Substitutions in a minibinder against peptide deformylase

The target was peptide deformylase from Myxococcia.

Target sequence: MTTRALRIFPDPVLRERCREIDCFDENLSRLVDDLAESMYAHRGVGLAAPQIGESLRVMVVDVDQREGAPRLLEFVNPRISAADEELEEREEGCLSFPGEAEMVRRPRRVTVQALDRRGQPFEITAEGLLATAMQHEIDHLDGKLFIDYLSRLRRSLVTRRMKKRSREGE

Starting binder: DLERRFREALRASEKSPSLRGYVWYASRRIAREAEEMAEKGRSPEEIAAELRRMMREFRQRLMELVREAQ

This is the structural model for those sequences.
Amino acid sequence: MTTRALRIFPDPVLRERCREIDCFDENLSRLVDDLAESMYAHRGVGLAAPQIGESLRVMVVDVDQREGAPRLLEFVNPRISAADEELEEREEGCLSFPGEAEMVRRPRRVTVQALDRRGQPFEITAEGLLATAMQHEIDHLDGKLFIDYLSRLRRSLVTRRMKKRSREGE
Amino acid sequence: DLERRFREALRASEKSPSLRGYVWYASRRIAREAEEMAEKGRSPEEIAAELRRMMREFRQRLMELVREAQ
């Protein structure tokens, strides 16, 4: 039982469009478990499969990490089915961009449709941190990263810092 | 000793919401895998051996994560 290594920008896997799950089996259950364990181990509120090297449309979110049992949400083949026109600005970080945080504008309210690990459908409408987290992780499944919302200047500065970090970590 | 270090790591993990989540989810995963092995007809000895392996890995990972948090 091993916490998966995080894929750090500019790792090419983070830019891939992930494949949908068509088989709800033990491999999927292992992937969901790996995501959950890795998310908690790295102190995240969300994690998408490409961040642990799997180009599959699976992600996990837990924005309510209070005392007691964790409140993990598991999303298989998620999609945004509705989004408010009204935008909200919120500070975002990402486990694939250690030490980086930026203000990002996103729809303040979204509805997401997805399956759980057993293939059972569900729908969530959310605002606030949960809405932000779900949109952030769904973007990962499309190879879209939170830095894509920044001005060209800010994005280039983040990219430069991350490339320097990559060379120094090796 | 190794058992004392693990107990210290468990206590430290209670102070961190993310480490509590890790402990919760990892322990439930171990239990679920044990049930799956039994459902598939694995012998009690095979299940016990695999559980010991998973528990060793879990203990090692938790102690590492606690050290990294310090």

Nothing was tested at the bench: all structures and effects on binding were predicted by a model.

We began with S16D+I30F, and predicted binding was improved. The binder's loop residue S16 had no lasting contact with the target, whereas D16 formed a salt bridge with target R43. On the binder's second helix, F30 lay against target M1, as I30 had. The new charge pair was a plausible source of the gain, though neither substitution was tested alone. This design became the baseline.

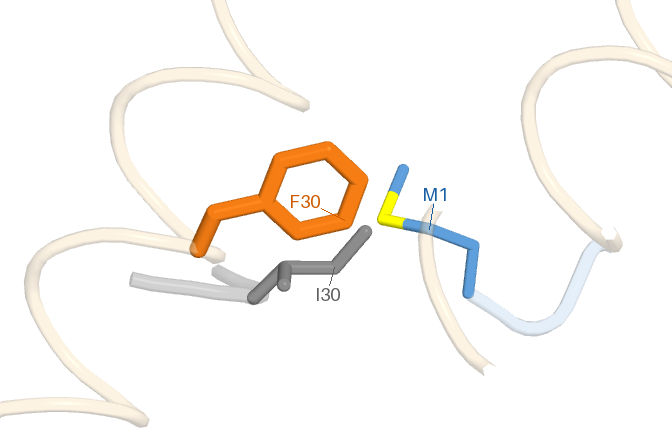
I30F beside target M1, with the old side chain gray, the new one orange and target residues blue. These views use one predicted model apiece and draw its polar contacts as dashes; a bond that most other predictions lack is treated as absent in the text.

Next came D16W+R61S, which was predicted to be severely damaging. The model could no longer place the binder reliably. Tryptophan could not keep the salt bridge to target R43, and serine, on the third helix, was probably too short to reproduce the hydrogen bond from R61 to target T3. Either loss might have mattered.

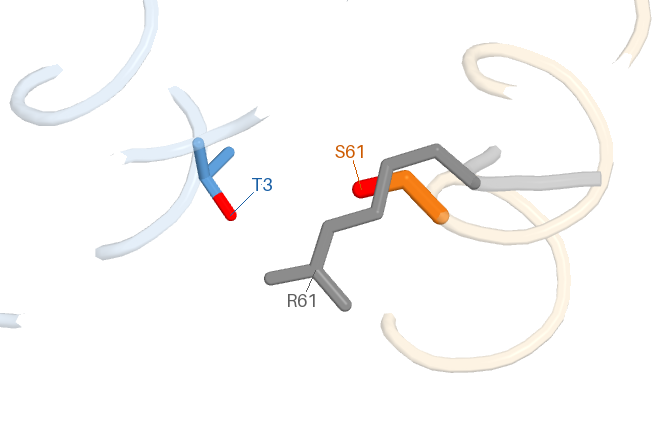
R61S shown with target T3.

With D16L+L19F, predicted binding was weaker, and the binding mode was again uncertain. Leucine removed the charge facing target R43, while phenylalanine added bulk at a position that had only grazed that arginine. This suggested that hydrophobic groups were a poor exchange for the salt bridge.

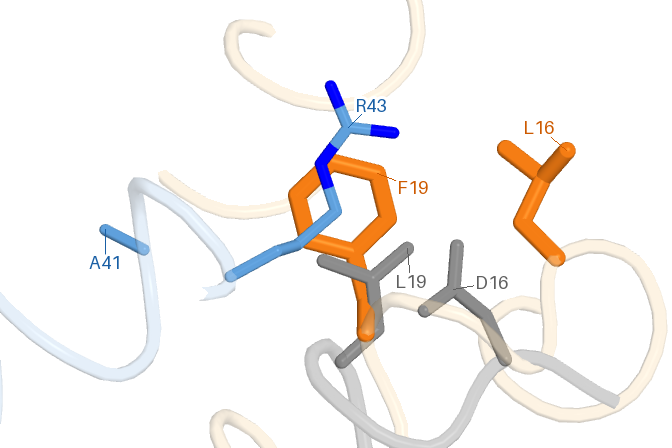
D16L+L19F near target A41 and R43.

For Y25Q+F30L, predicted affinity decreased sharply. In the middle of the second helix, Y25 had hydrogen-bonded to target D33 and R117 and rested against D33, A36, Y40 and L72, while F30 had touched target M1. Flexible, polar glutamine may have suited that partly hydrophobic patch poorly, but there was no dependable structure to confirm it.

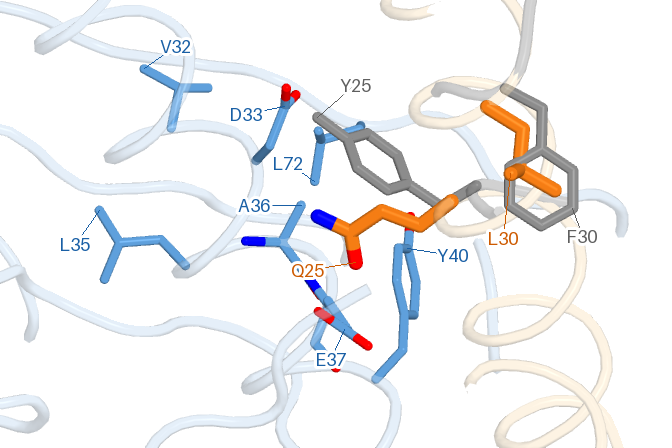
Y25Q+F30L overlaid on the baseline pose, with target residues including D33, A36, Y40 and L72.

The single substitution S18P had a strongly positive predicted effect. Both serine and proline lay against target R43, so the contacts did not explain the gain. Position 18 sits at the start of the second helix, where proline fits well, and its ring may have held the backbone in a shape suited to binding. P18 joined the baseline.

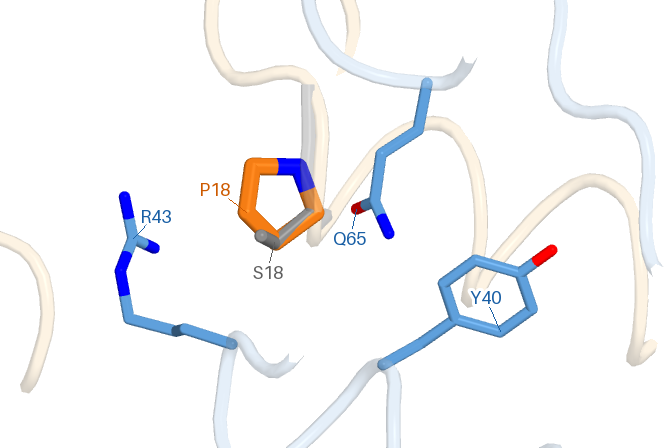
S18P with target Y40, R43 and Q65.

After P18Q+R32K, predicted binding was greatly reduced, with no clear placement of the binder. Glutamine gave up the rigid ring beside target R43. Farther along the helix, R32 had formed a salt bridge with target D33, close to the like charge of R117. Since lysine kept the positive charge, the lost proline seemed the likelier cause, although the pair could not establish that.

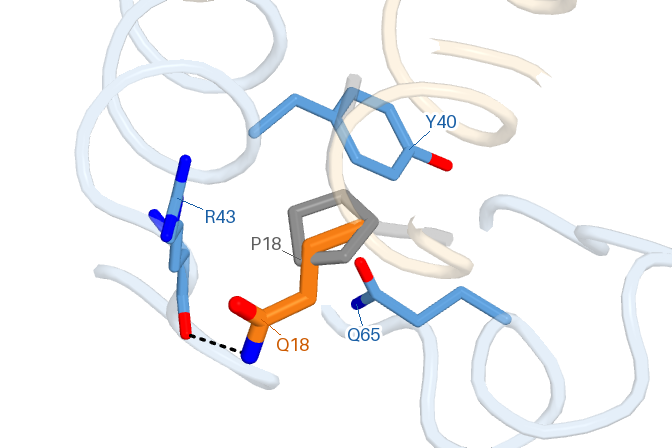
P18Q with target Y40, R43 and Q65.

We then came to R29N, and predicted binding was much weaker. From the second helix, R29 had made salt bridges with target D33 and E37 and leaned on M1 and D33. Asparagine retained only the contact with M1, and binder F30 and E57 lost their hold on that methionine. The acidic face of the target helix apparently needed a long, positively charged partner.

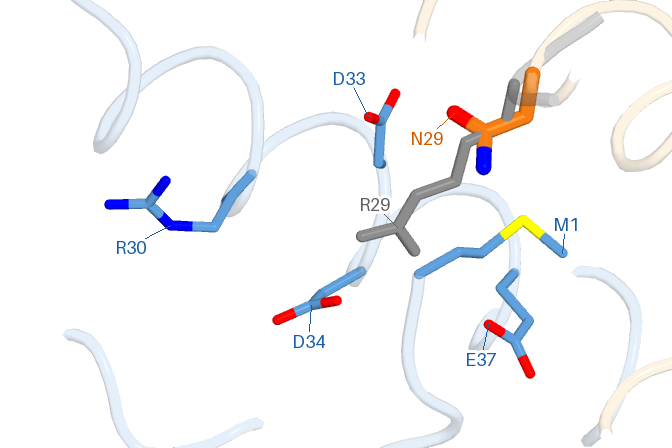
R29N with target M1, R30, D33, D34 and E37.

R61K was predicted to be tolerated, with little change either way. Lysine kept the hydrogen bond to target T3 and also rested against it, suggesting that either long hydrogen-bond donor could serve. The baseline retained R61.

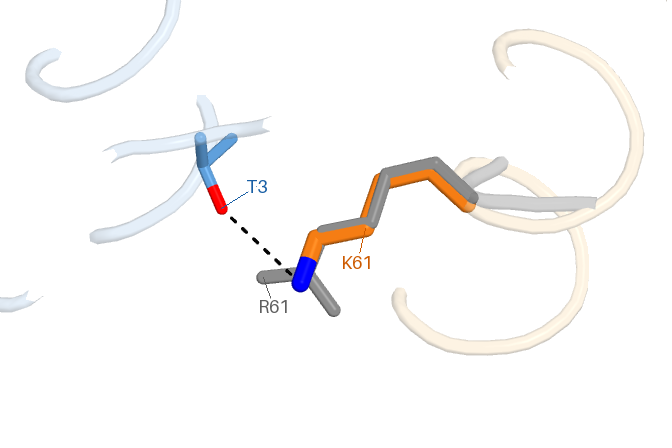
R61K beside target T3.

With Y25A+F30I, predicted affinity increased greatly. Alanine gave up the tyrosine's hydrogen bonds to target D33 and R117 and its contact with L72, yet still nestled against A36, E37 and Y40. I30, the starting residue restored, made no persistent contact.

The neighbors shifted too. Binder W24 now met target Y40, P17 reached Q65, and R28 formed a salt bridge with E74, while Y22 left Y40 and R29 lost its bridge to D33. A small residue at 25 may have let the helix settle more favorably, though the two substitutions were not separated. Both were carried forward.

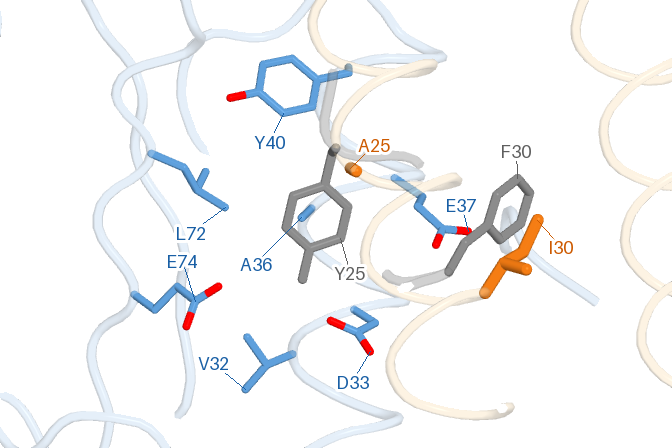
Y25A+F30I with target residues including D33, A36, E37, Y40, L72 and E74.

The predicted effect of P18D+L19Y was strongly negative, and the model found no convincing complex. Aspartate might have been expected to pair with target R43, but it displaced the proline lying there, while tyrosine put a large ring where leucine had scarcely reached R43. Lost rigidity, crowding or both could have been responsible.

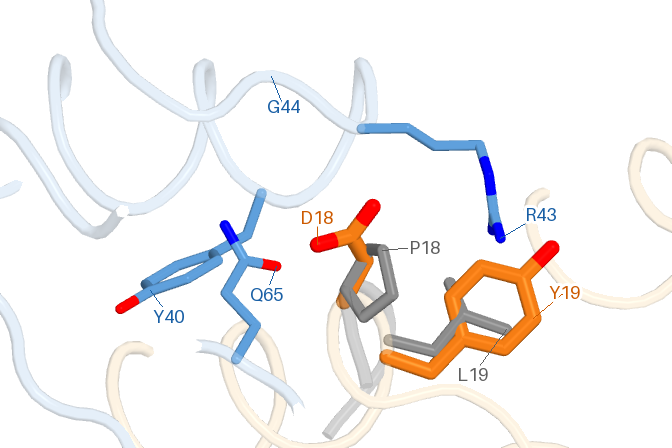
P18D+L19Y overlaid on the baseline pose, with target Y40, R43, G44 and Q65.

L65A reduced predicted binding. The leucine, on the binder's third helix, had covered target A41, and alanine made no lasting contact in its place. Binder Y22 also lost touch with target T3, so the leucine may have helped to position its neighbors as well as burying hydrophobic surface.

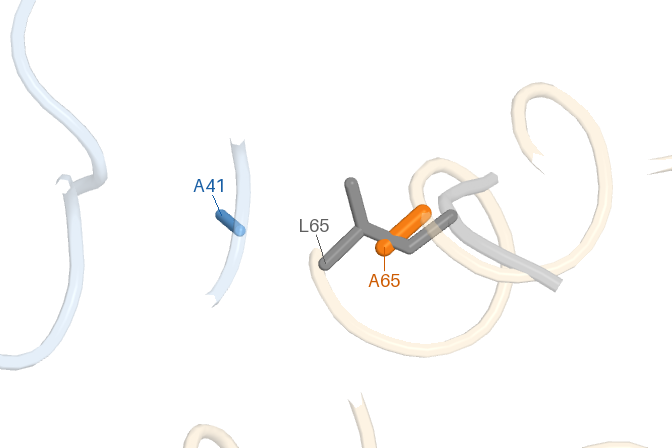
L65A opposite target A41.

Y22F left predicted binding essentially unchanged. Early in the second helix, phenylalanine lay against target T3 and E37 just as tyrosine had, and also reached A41. The hydroxyl therefore seemed dispensable. Y22 stayed in the baseline.

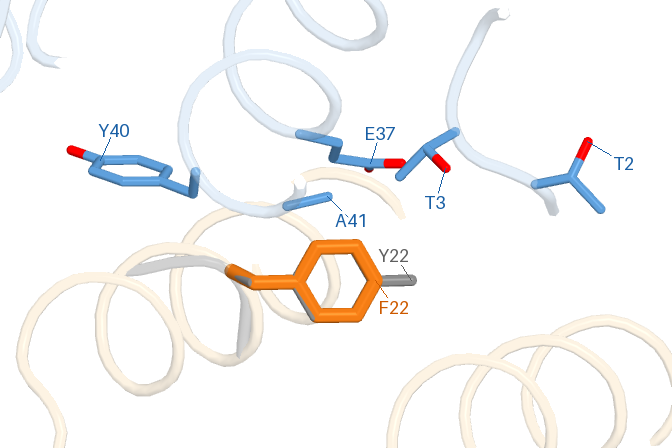
Y22F with target T2, T3, E37, Y40 and A41.

For E36D, the predicted effect was about neutral. Toward the far end of the second helix, the shorter aspartate no longer rested on target E26, but it still put a negative charge near that glutamate. Any repulsion presumably remained, and the baseline kept E36.

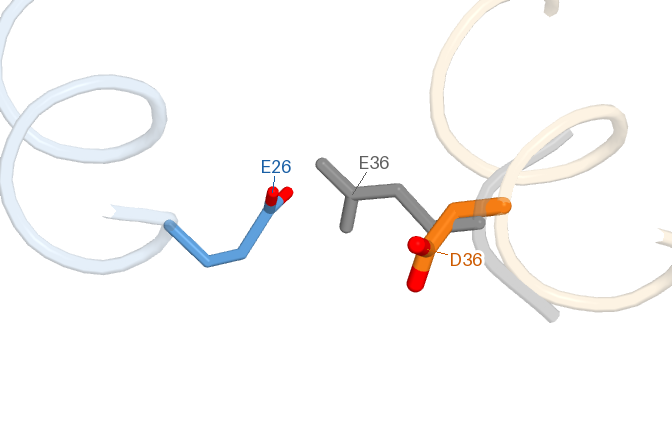
E36D beside target E26.

G21P+Y22F was predicted to be highly damaging. Binder G21 had only brushed target Y40 and P70, whereas proline pressed against both, and F22 traded target T3 for Y40 and A41. Binder P17 lost target Q65, R20 lost its hydrogen bond to the backbone of G68, and A25 lost E37.

Because Y22F alone had been tolerated, this step pointed to G21P. Deeper in the helix than position 18, proline probably disrupted backbone hydrogen bonding or crowded a close approach to the target.

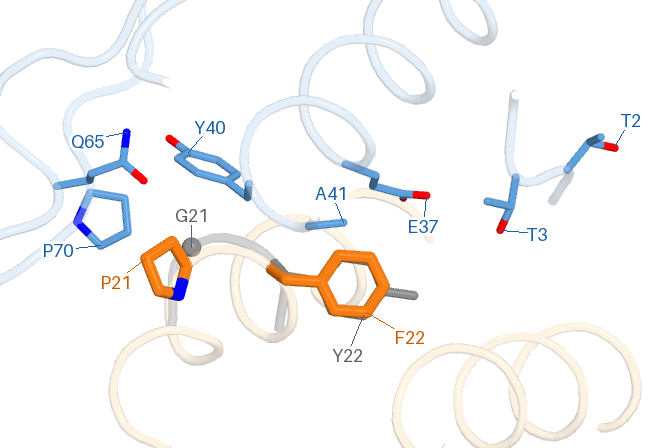
G21P+Y22F with target residues including T3, E37, Y40, A41 and P70.

With L65E, predicted affinity decreased. Glutamate hardly reached target A41, and binder Y22 again lost target T3. A charged side chain seemed no more able than alanine to replace the leucine's hydrophobic cover.

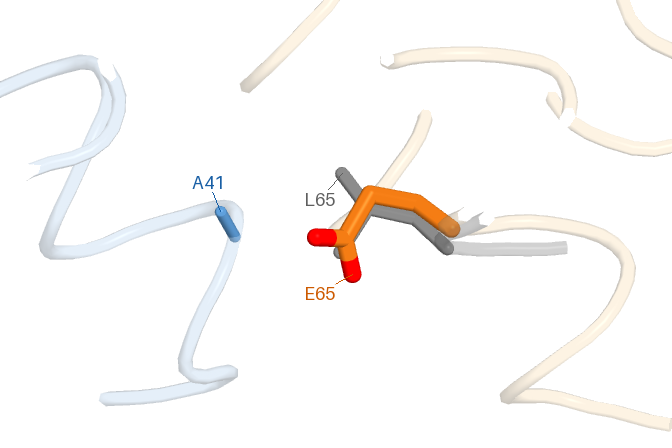
L65E opposite target A41.

A25K made predicted binding far weaker and left the binder's placement unresolved. Alanine had fitted closely against target A36, E37 and Y40, and lysine did not help despite the acids nearby. Tyrosine had once been accommodated here, so size alone was an incomplete explanation. Burying a flexible, polar side chain may have been costly, which would also fit the earlier glutamine variant.

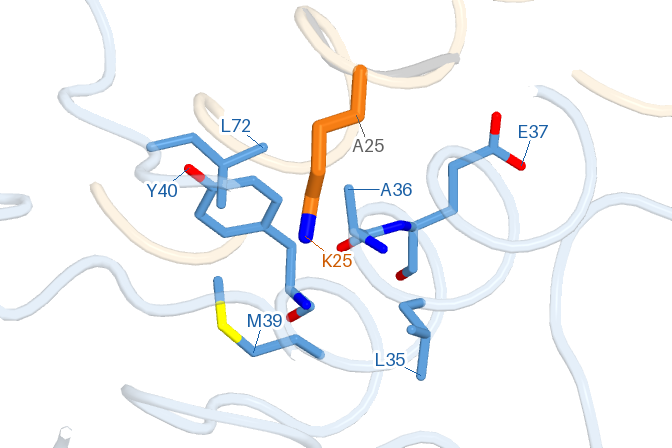
A25K overlaid on the baseline pose, with target residues including A36, E37, Y40 and L72.

For P18G+Y22D, predicted binding was greatly reduced, and no trustworthy complex emerged. Glycine removed the proline against target R43 and probably loosened the start of the helix. Aspartate replaced the ring that had rested on target T3 and E37, potentially bringing like charges together. Their separate contributions remained unknown.

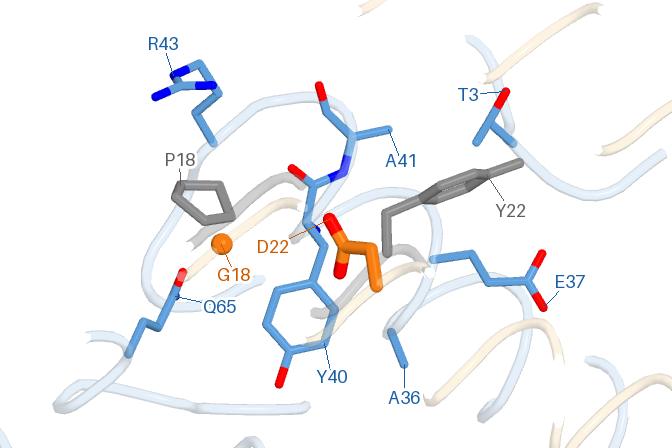
P18G+Y22D overlaid on the baseline pose, with target residues including T3, E37, Y40 and R43.

The best design overall was the baseline reached with Y25A+F30I. It differed from the start by S16D+S18P+Y25A, its predicted binding was much stronger, and its interface was modelled with confidence.

Final binder: DLERRFREALRASEKDPPLRGYVWAASRRIAREAEEMAEKGRSPEEIAAELRRMMREFRQRLMELVREAQ

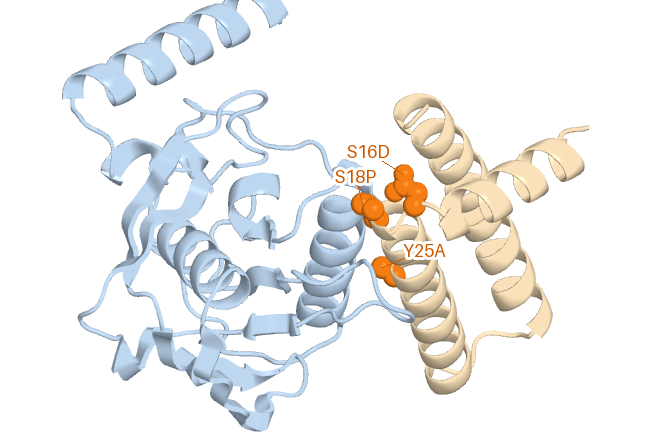
The whole final complex, with the target pale blue, the binder pale orange and side chains that differ from the start as orange spheres.

Taken together, the predictions favored a binder whose second helix lay closely along the target helix carrying D33 to A41. Beside target R43, they favored an acid at binder position 16 and proline at 18. In the center, they favored glycine over proline at 21 and a small, nonpolar alanine at 25, flanked by an aromatic ring at 22 and by W24 against target Y40, P70 and L72.

The target's acids were best met by long, positive side chains. Binder R29, paired with target D34 and E37 in the final model, had the clearest support, while R28 paired with D33 and E74, and R32 with D33. On the third helix, the predictions favored arginine or lysine at 61 for target T3, and hydrophobic leucine at 65 over target A41.

They argued against a short, neutral residue at binder position 29, lysine at 25, proline at 21, and alanine or glutamate at 65. Less certainly, since these came only in pairs, they also disfavored replacing D16 or P18, enlarging L19, and putting serine at 61, glutamine at 25 or aspartate at 22.